# Designing a minibinder against an alphaproteobacterial OHCU decarboxylase

An arginine is the most distinctive residue of this site: it lies among hydrophobic residues, with a second arginine and an aspartate nearby. The target is 2-oxo-4-hydroxy-4-carboxy-5-ureidoimidazoline decarboxylase from Alphaproteobacteria, an enzyme of uric acid breakdown. The binder is a 64-residue minibinder with three helices.

Target sequence: MGGDAAGYRAALVVCASGMNISDVNALSDEAFVAKFGGLYEHSPWVAEGALKARPFADVDAMLSAFAQTVRSAGAEAQLALVRAHPELGHRAGIDPDLTEHSASEQASAGLDRLTPAEYERFRRLNDAYRARFSMPFVICVRKVAVPGKAAKTVIMDEMERRLAGTPEKELTEALTQIDAIAALRLKDLVAS

Starting binder: MDELLKQFFEIEEEYLKRLGIDDIKRERLRRFLFREFIKNFKKIKNKEELRRFIRKHIFIFLLN

The predicted pose of the binder on its target:
């Protein structure tokens, strides 16, 4: 990244602009899957299905095509899709330097800095969830903000609440969360 | 803004070099961080707060 004004303005343009929906509609099938196949973890077949609904009128229509592809696939494929997502605790295995220097975040988000008691609660909830539903717990972390609560507390409270649901309702809920994750991932790539 | 923005990209690049993420995920992260920075830059008083801000948002991003 250059230090001059021209370099910063070019970086601002690249960072501020994603491809627009017309650019998405113009991609080859192969390029579309390369770009968007990762919106659903390890499940490029979702993008392969969704591209058939092009041209999309807007980002929302694109998101709907992805969601409909999942909904049309049947329960076995849906369960396999949820199972392809890593467990939330497993995702916390990021760069040690990043986690070591996250001390300032402990009061607000803090999945990387649990107390021993919080860690035991988190592990117990994950184990119980997987034992009951045979799939990882999935939640869209970027959407868990609750005023006055740390994200870790909201996440564990949600795990506990969802443990009480039926397997059928919980599959639907997991897919809703995966759609929300995919929506945020898409909005990171496509200008609305 | 110009100095804070320059520091933002410098710190971001420090982290991106060390993260073992693919090119698409890196593109997503850059755009996510930039949007969050633009929303919040007036609340960031110095480089240390900026580093904490970036680190926090990278962590949130990597969870999903």
């Amino acid at each position: 990244m250059g230090g001059d004004a021209a370099g910063y303005r070019a970086a601002l343009v690249v960072c501020a602009s994603g491809m627009n929906i017309s650019d998405v509609n113009a991609l080859s099938d192969e390029a579309f899957v390369a770009k968007f196949g990762g919106l659903y973890e390890h499940s490029p077949w979702v993008a392969e299905g969704a591209l058939k609904a092009r041209p999309f009128a807007d980002v929302d229509a694109m998101l709907s095509a992805f969601a409909q592809t999942v909904r049309s696939a049947g329960a076995e494929a849906q369960l396999a899709l949820v199972r392809a997502h890593p467990e939330l605790g497993h995702r916390a295995g990021i760069d040690p330097d990043l986690t070591e220097h996250s001390a300032s975040e402990q009061a607000s988000a803090g999945l990387d800095r649990l107390t021993p008691a919080e860690y035991e609660r988190f592990r117990r909830l994950n184990d119980a969830y997987r034992a009951r539903f045979s799939m990882p717990f999935v939640i869209c972390v970027r959407k868990v903000a609750v005023p006055g609560k740390a994200a870790k507390t909201v996440i564990m409270d949600e795990m506990e609440r969802r443990l009480a649901g039926t397997p059928e309702k919980e599959l639907t809920e997991a897919l809703t969360q995966i759609d929300a994750i995919a929506a945020l991932r898409l909005k990171d790539l496509v200008a609305s | 803004m110009d100095e804070l923005l320059k520091q933002f990209f410098e710190i971001e690049e420090e982290y991106l070099k060390r993260l073992g993420i693919d090119d698409i995920k890196r593109e997503r992260l850059r755009r996510f961080l930039f949007r969050e920075f633009i929303k919040n830059f007036k609340k960031i008083k110095n480089k240390e707060e900026l580093r904490r801000f970036i680190r926090k948002h990278i962590f949130i991003f990597l969870l999903n």

The arginine is target Arg142; its neighbors are target Arg185 and Asp188. Elsewhere, target Tyr8, Leu12 and Cys15 form a more hydrophobic patch, and target Lys35 adds another positive charge. All structures here are models, and every gain, loss or neutral result is a computed estimate, not a measurement. Each variant is compared with the current lead, which at first is the starting binder. All substitutions are in the binder.

## 1. Lys6 to Gln, Glu27 to Gln, Asn64 to Tyr

In helix 1, Lys6 lies against target Tyr8. In helix 2, Glu27 forms a salt bridge with target Lys35 and touches target Leu189. In the C-terminal loop, the Asn64 side chain hydrogen-bonds to the backbone of target Ile139 and Val141, while its own backbone bonds to target Arg185.

The variant is computed to be strongly unfavorable, and the lead is unchanged. The model finds no reliable placement, so no new contacts can be read. One plausible factor is that neutral Gln27 cannot pair with Lys35 as a charged residue does, but the three substitutions cannot be separated.

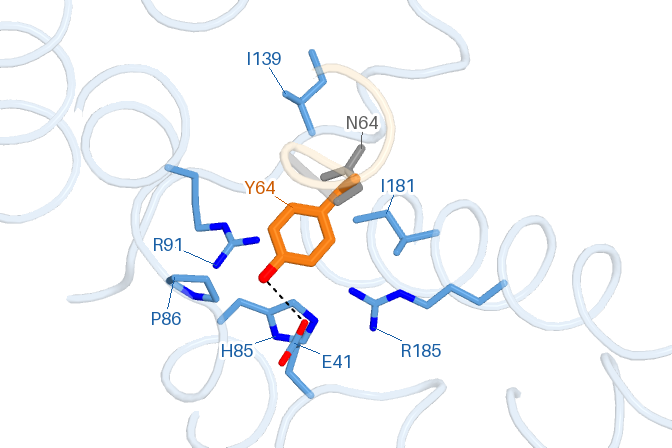
Asn64 to Tyr near target Ile139, Ile181 and Arg185, with the old side chain gray, the new one orange and the target's residues blue. Only one of the repeated predictions is pictured each time, with dashes for its possible hydrogen bonds; the text goes by what most predictions agree on, which may be fewer bonds.

## 2. Phe32 to Tyr, Asn40 to Tyr

Phe32, in helix 2, rests on target Arg142. Asn40, in the same helix, has no lasting target contact.

This variant outperforms the current lead in silico and replaces it, so both tyrosines are carried forward. Tyr32 still covers Arg142, and Tyr40 still touches nothing steadily. Elsewhere, binder Arg55 gains a salt bridge with target Asp112, while binder Arg18 loses one with target Asp97. Tyr32 keeps an aromatic face and adds a polar group beside a charged residue, which may help, though the contacts do not show which substitution matters.

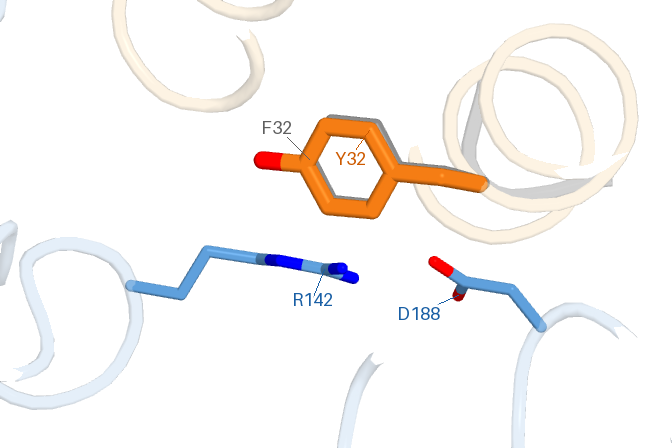
Phe32 to Tyr beside target Arg142 and Asp188.

## 3. Asp2 to Trp, Lys6 to Met, Asn64 to Glu

Asp2, near the start of helix 1, has no steady partner, and Lys6 only grazes target Tyr8. Asn64 keeps its side-chain bonds to the backbone of target Ile139 and Val141.

In silico, the variant underperforms by a wide margin and is dropped. Met6 now sits on Tyr8, while Trp2 finds no steady contact. Glu64 gains a salt bridge with target Arg142, and its backbone bonds to target His85 and Arg185, but the side-chain bonds to Ile139 and Val141 are gone. The new charge pair probably does not repay that loss, although the other two substitutions may contribute.

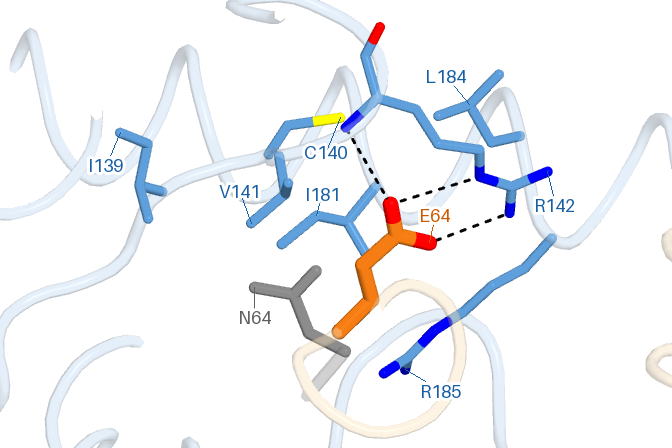
Asn64 to Glu among target Ile139, Val141, Arg142 and Arg185.

## 4. Arg28 to Asn, Arg55 to Ile

Arg28, in helix 2, forms a salt bridge with target Asp188 and touches target Arg185 and Leu189, despite the like charges of Arg142 and Arg185 nearby. Arg55, in helix 3, pairs with target Asp112.

The result is computed to be strongly unfavorable, and the lead stands. No dependable pose emerges, so the new contacts are unknown. Both substitutions remove a positive charge that faced a target aspartate, which is a likely reason, but the pair cannot be split.

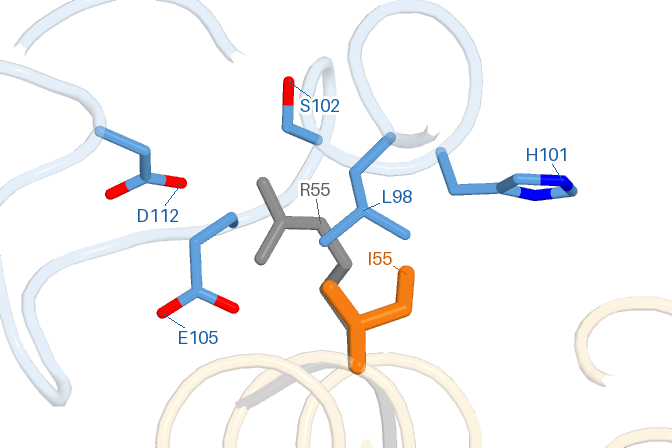
Arg55 to Ile, laid onto the earlier design's pose, near target Leu98, His101 and Asp112.

## 5. Ile24 to Gln, Arg28 to Asp

Ile24, in helix 2, covers target Lys35 and Leu189. Arg28 holds the same salt bridge with target Asp188 as before.

Again the variant falls far behind the current lead in silico and is set aside. The model gives no trustworthy pose. Asp28 would place a negative charge where Arg28 met Asp188, so repulsion may contribute, as may the loss of a hydrophobic side chain at position 24.

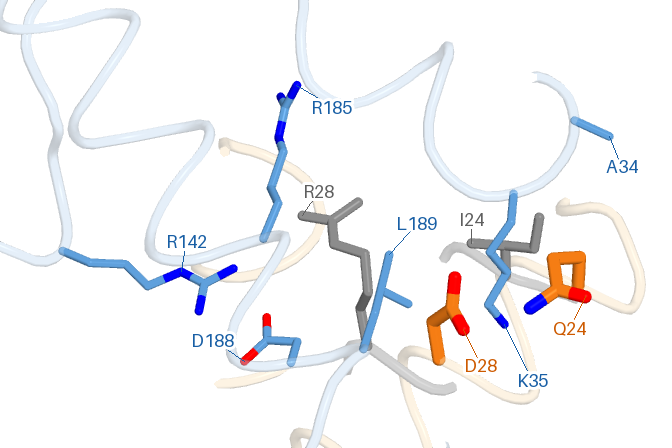
Ile24 to Gln and Arg28 to Asp near target Lys35, Arg185, Asp188 and Leu189.

## 6. Asp2 to Asn, Phe59 to Ile

Asp2 still has no steady contact. Phe59, in helix 3, touches target Leu111 and Asp112.

The computed effect is neutral, and the lead does not change. Ile59 keeps Asp112 but loses Leu111, and Asn2 finds no partner. Ile is smaller than Phe yet still hydrophobic, which may be enough here.

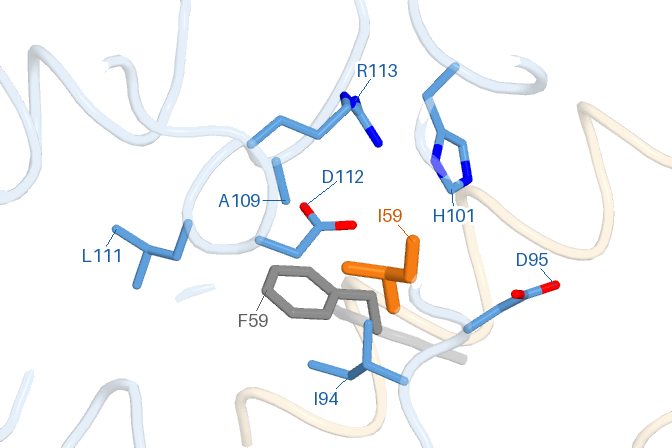
Phe59 to Ile near target Ala109, Leu111 and Asp112.

## 7. Tyr32 to Arg, Ile60 to Asp

Tyr32 covers target Arg142. Ile60, in helix 3, touches the same arginine and target Ala145.

This variant is computed to be unfavorable and is not kept. Arg32 gains a salt bridge with target Asp188 but brings a like charge close to Arg142. Asp60 has no steady contact, although binder Glu36 now pairs with Arg142. The likely cost is cover lost over Arg142 and Ala145, with the share of each substitution unknown.

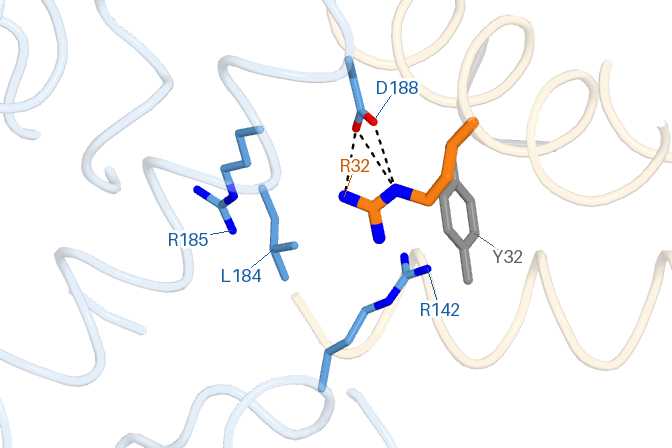
Tyr32 to Arg near target Arg142, Arg185 and Asp188.

## 8. Arg31 to Lys, Phe34 to Leu, Ile60 to Lys

Arg31, in helix 2, hydrogen-bonds through its side chain to the backbone of target Ser17. Phe34, also in helix 2, fills in against target Leu12 and Cys15, and Ile60 covers target Arg142 and Ala145.

The variant underperforms heavily in silico, leaving the lead as it was. Lys31 touches target Gly18 without the hydrogen bond, Leu34 moves to target Ala16, and Lys60 keeps only Arg142. Binder Phe9 also loses target Tyr8 and Ala11. Lys60 sets a positive charge against another, a probable penalty, but three changes are mixed here.

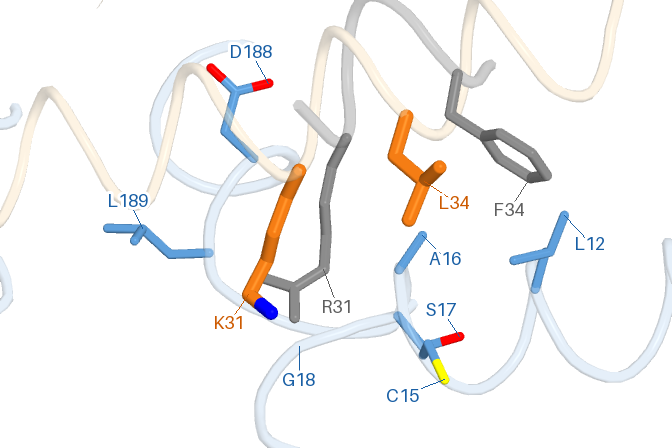
Arg31 to Lys and Phe34 to Leu near target Leu12, Cys15, Ala16, Ser17 and Gly18.

## 9. Tyr15 to His, Leu19 to Phe

Both residues are in helix 1, and neither has a steady target contact in the current lead.

Computed to be unfavorable, the pair is not carried forward. His15 still touches nothing steadily, and Phe19 only brushes target Leu98. The contacts do not explain the loss.

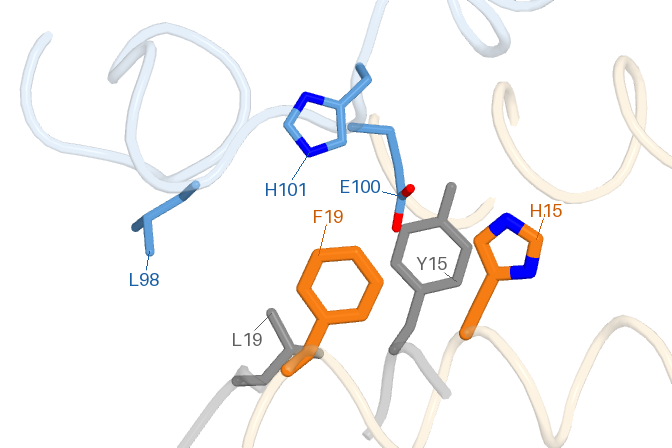
Tyr15 to His and Leu19 to Phe near target Leu98, Glu100 and His101.

## 10. Asp2 to Asn, Phe9 to Arg, Leu63 to Val

Asp2 has no steady contact. Phe9, in helix 1, lies on target Tyr8, Ala11 and Cys15. Leu63, near the end of helix 3, reaches target Leu88, Arg91, Leu111 and Val141.

The variant is computed to be strongly unfavorable, so the lead holds. Arg9 makes only light contact with target Leu12 and Cys15. Val63 keeps Val141, and its backbone bonds to Arg91, but its other side-chain contacts go. A charged residue in a largely hydrophobic patch is a likely problem, and the smaller Val63 may add to it.

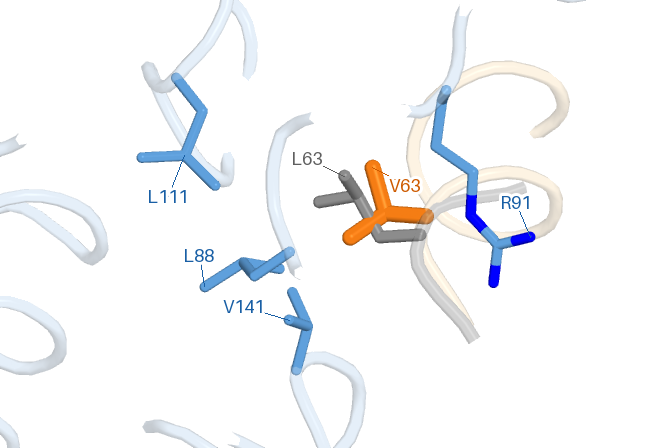
Leu63 to Val near target Leu88, Arg91, Leu111 and Val141.

## 11. Arg18 to Leu, Phe34 to Ala, Lys56 to Asp

Arg18, in helix 1, has no steady contact. Phe34 touches target Leu12 and Cys15, and Lys56, in helix 3, only skims target Ser108.

In silico, this variant outperforms the current lead and takes its place, with all three substitutions carried forward. Ala34 meets target Cys15 and Ala16, Asp56 reaches target Pro147 and Gly148, and Leu18 remains without a partner. Binder Arg31 adds a side-chain bond to the backbone of Cys15, while binder Arg35 and Arg55 lose salt bridges with target Asp188 and Asp112. The smaller Ala34 may leave room for closer contact, but the gain cannot be assigned to it alone.

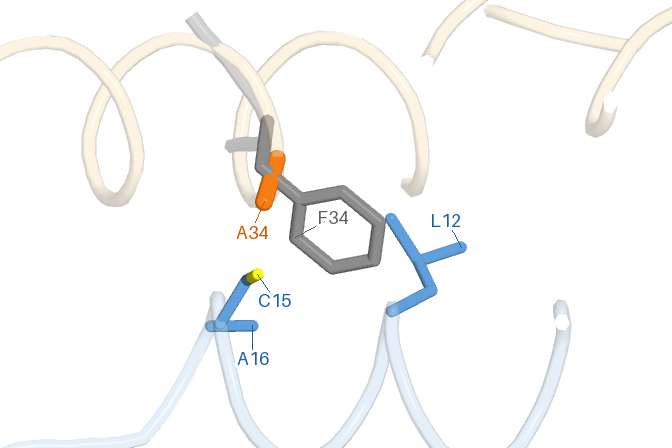
Phe34 to Ala beside target Leu12, Cys15 and Ala16.

## 12. Leu18 to Thr, Phe37 to Ile, Arg51 to Lys

Phe37, in helix 2, touches target Leu12. Leu18 and Arg51, in helices 1 and 3, have no steady contact.

The variant is computed to be neutral, and the lead is kept. Thr18 touches target His101, Ile37 stays on Leu12, and Lys51 remains free. Binder Asp2 loses its salt bridge with target Arg9. Ile37 probably works because it is still hydrophobic.

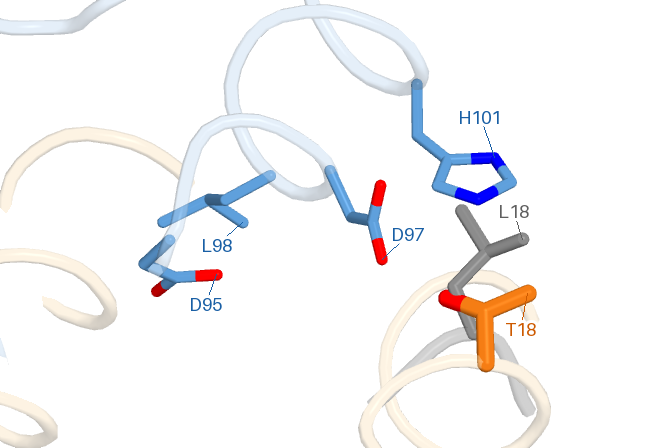
Leu18 to Thr near target Asp95, Asp97, Leu98 and His101.

## 13. Tyr15 to Ser, Leu19 to Gly

As before, these two helix 1 residues make no steady target contact.

The pair underperforms in silico and is left out. Neither Ser15 nor Gly19 gains a contact, so the interface offers no explanation. The original side chains may matter within the binder itself, but this is only a guess.

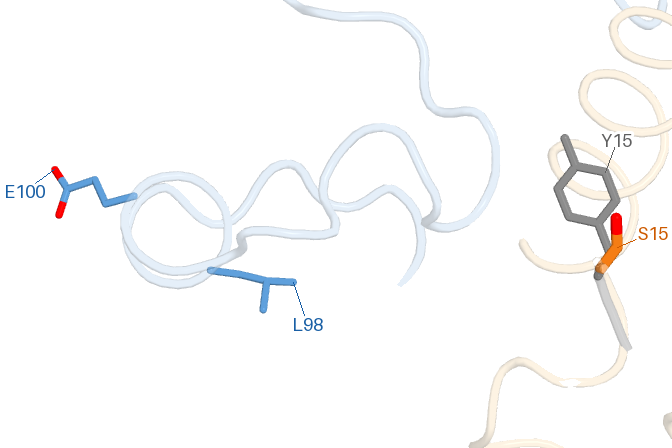
Tyr15 to Ser and its surroundings near target Leu98 and Glu100.

## 14. Phe59 to Tyr, Phe61 to His

Phe59 now lies on target Ala109 and Gly110. Phe61, also in helix 3, lightly touches target Arg142 and Asp188.

Computed to be unfavorable, this variant does not displace the lead. The Tyr59 side chain bonds to the backbone of target Ala92, and His61 bonds to Asp188 and covers Arg142. Meanwhile, binder Arg28 loses its salt bridge with Asp188. His61 may be competing for that aspartate, a poor exchange for a charge pair.

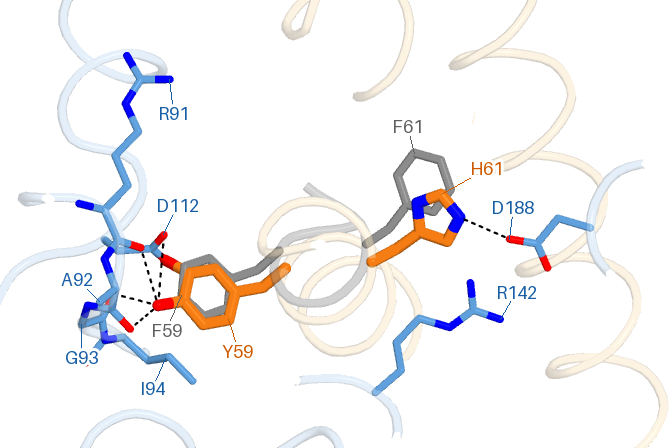
Phe59 to Tyr and Phe61 to His near target Ala92, Ile94, Arg142 and Asp188.

## 15. Glu27 to Lys, Ile60 to Ser

Glu27 pairs with target Lys35 and touches target Leu189. Ile60 covers target Val141, Arg142 and Pro147.

This variant is computed to be strongly unfavorable, and neither substitution is kept. Lys27 now faces Lys35 with a like charge, and Ser60 only grazes Arg142. Binder Arg31 also loses its bonds to the backbone of target Cys15 and Asp188. Charge repulsion and lost hydrophobic cover are both likely causes, and their shares are unknown.

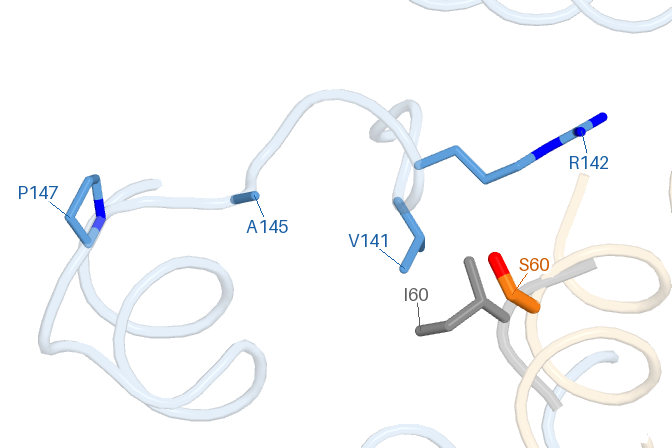
Ile60 to Ser near target Val141, Arg142, Ala145 and Pro147.

## 16. Asp2 to Glu, Leu18 to His

In the current lead, Asp2 touches target Ala5 and forms a salt bridge with target Arg9. Leu18 has no steady contact.

The computed change is negligible, and the lead remains. Glu2 keeps Ala5 but not the salt bridge, and His18 finds no partner. The Arg9 pairing may therefore contribute little.

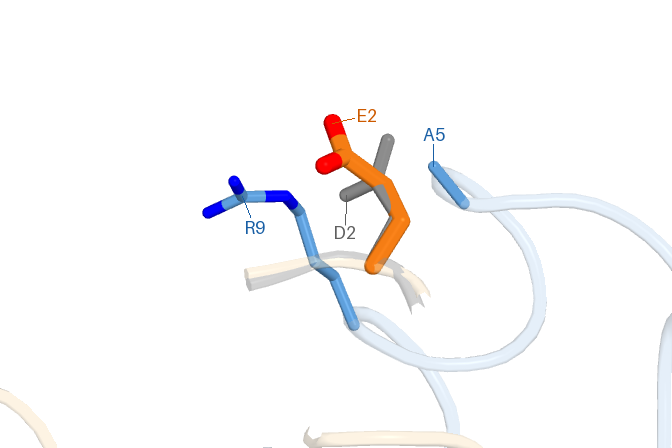
Asp2 to Glu beside target Ala5 and Arg9.

## 17. Phe9 to Leu, Phe59 to Tyr

Phe9 touches target Tyr8, Ala11 and Leu12, while Phe59 lies on target Ala109 and Gly110.

In silico, the variant matches the current lead without improving on it, so it is not adopted. Leu9 makes only slight contact with Leu12, and Tyr59 shifts to target Leu111. Binder Arg35 regains a salt bridge with target Asp188, while Asp2 loses its contacts with target Ala5 and Arg9. Both new residues keep substantial hydrophobic character, which may explain the tolerance.

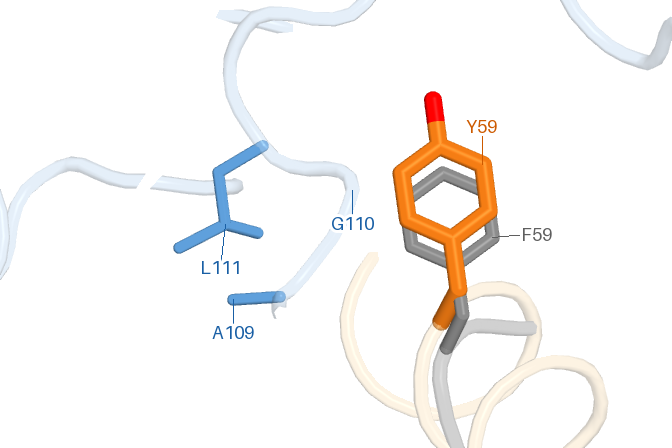
Phe59 to Tyr near target Ala109, Gly110 and Leu111.

## The best design

The overall best is the variant from trial 11. It differs from the start by Arg18 to Leu, Phe32 to Tyr, Phe34 to Ala, Asn40 to Tyr and Lys56 to Asp, and it is computed to be far better than the starting binder.

Final binder: MDELLKQFFEIEEEYLKLLGIDDIKRERLRRYLAREFIKYFKKIKNKEELRRFIRDHIFIFLLN

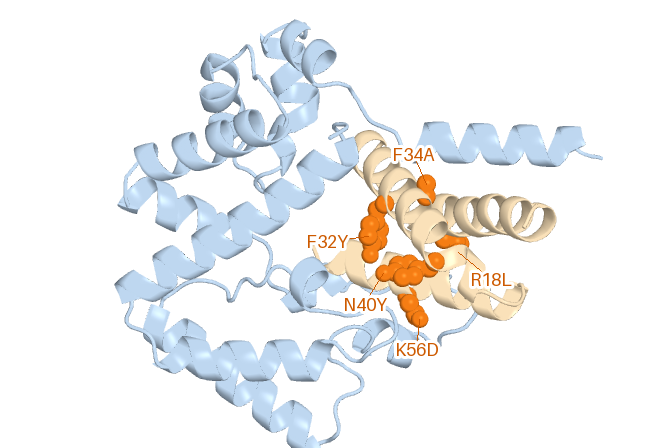
The whole final complex, with the target pale blue, the binder pale orange and the side chains that differ from the start shown as orange spheres.

## What this target wants from a binder

The predictions favor a helix 2 that matches the target's charges. Position 28 is best as Arg, facing target Asp188, and position 27 as Glu, facing target Lys35. Every variant that changes either one fares far worse, though always alongside other substitutions. Arg31 suits the backbone around target Cys15 and Ser17, and Ile24 adds hydrophobic cover over Lys35 and Leu189; each was changed only once, in company.

Over target Arg142, the predictions favor Tyr at position 32 and a hydrophobic residue at position 60. Asp, Lys and Ser at position 60 all appear in losing variants. At position 64, Asn is favored for its side-chain bonds to the backbone of target Ile139 and Val141; Tyr and Glu there both accompany large losses.

The hydrophobic patch around target Tyr8 and Leu12 appears to tolerate Phe or Leu at position 9, but probably not Arg. Position 37 accepts Phe or Ile, and position 59 accepts Ile and, in one of two variants, Tyr. Small Ala34 and acidic Asp56 belong to a winning set whose parts remain untested singly. Tyr15 and Leu19 are best left alone, even though their value is not visible at the interface.

The main things to avoid are like charges against Lys35 or Arg142, loss of the positive charge facing Asp188, and polar replacements where hydrophobic side chains cover the target.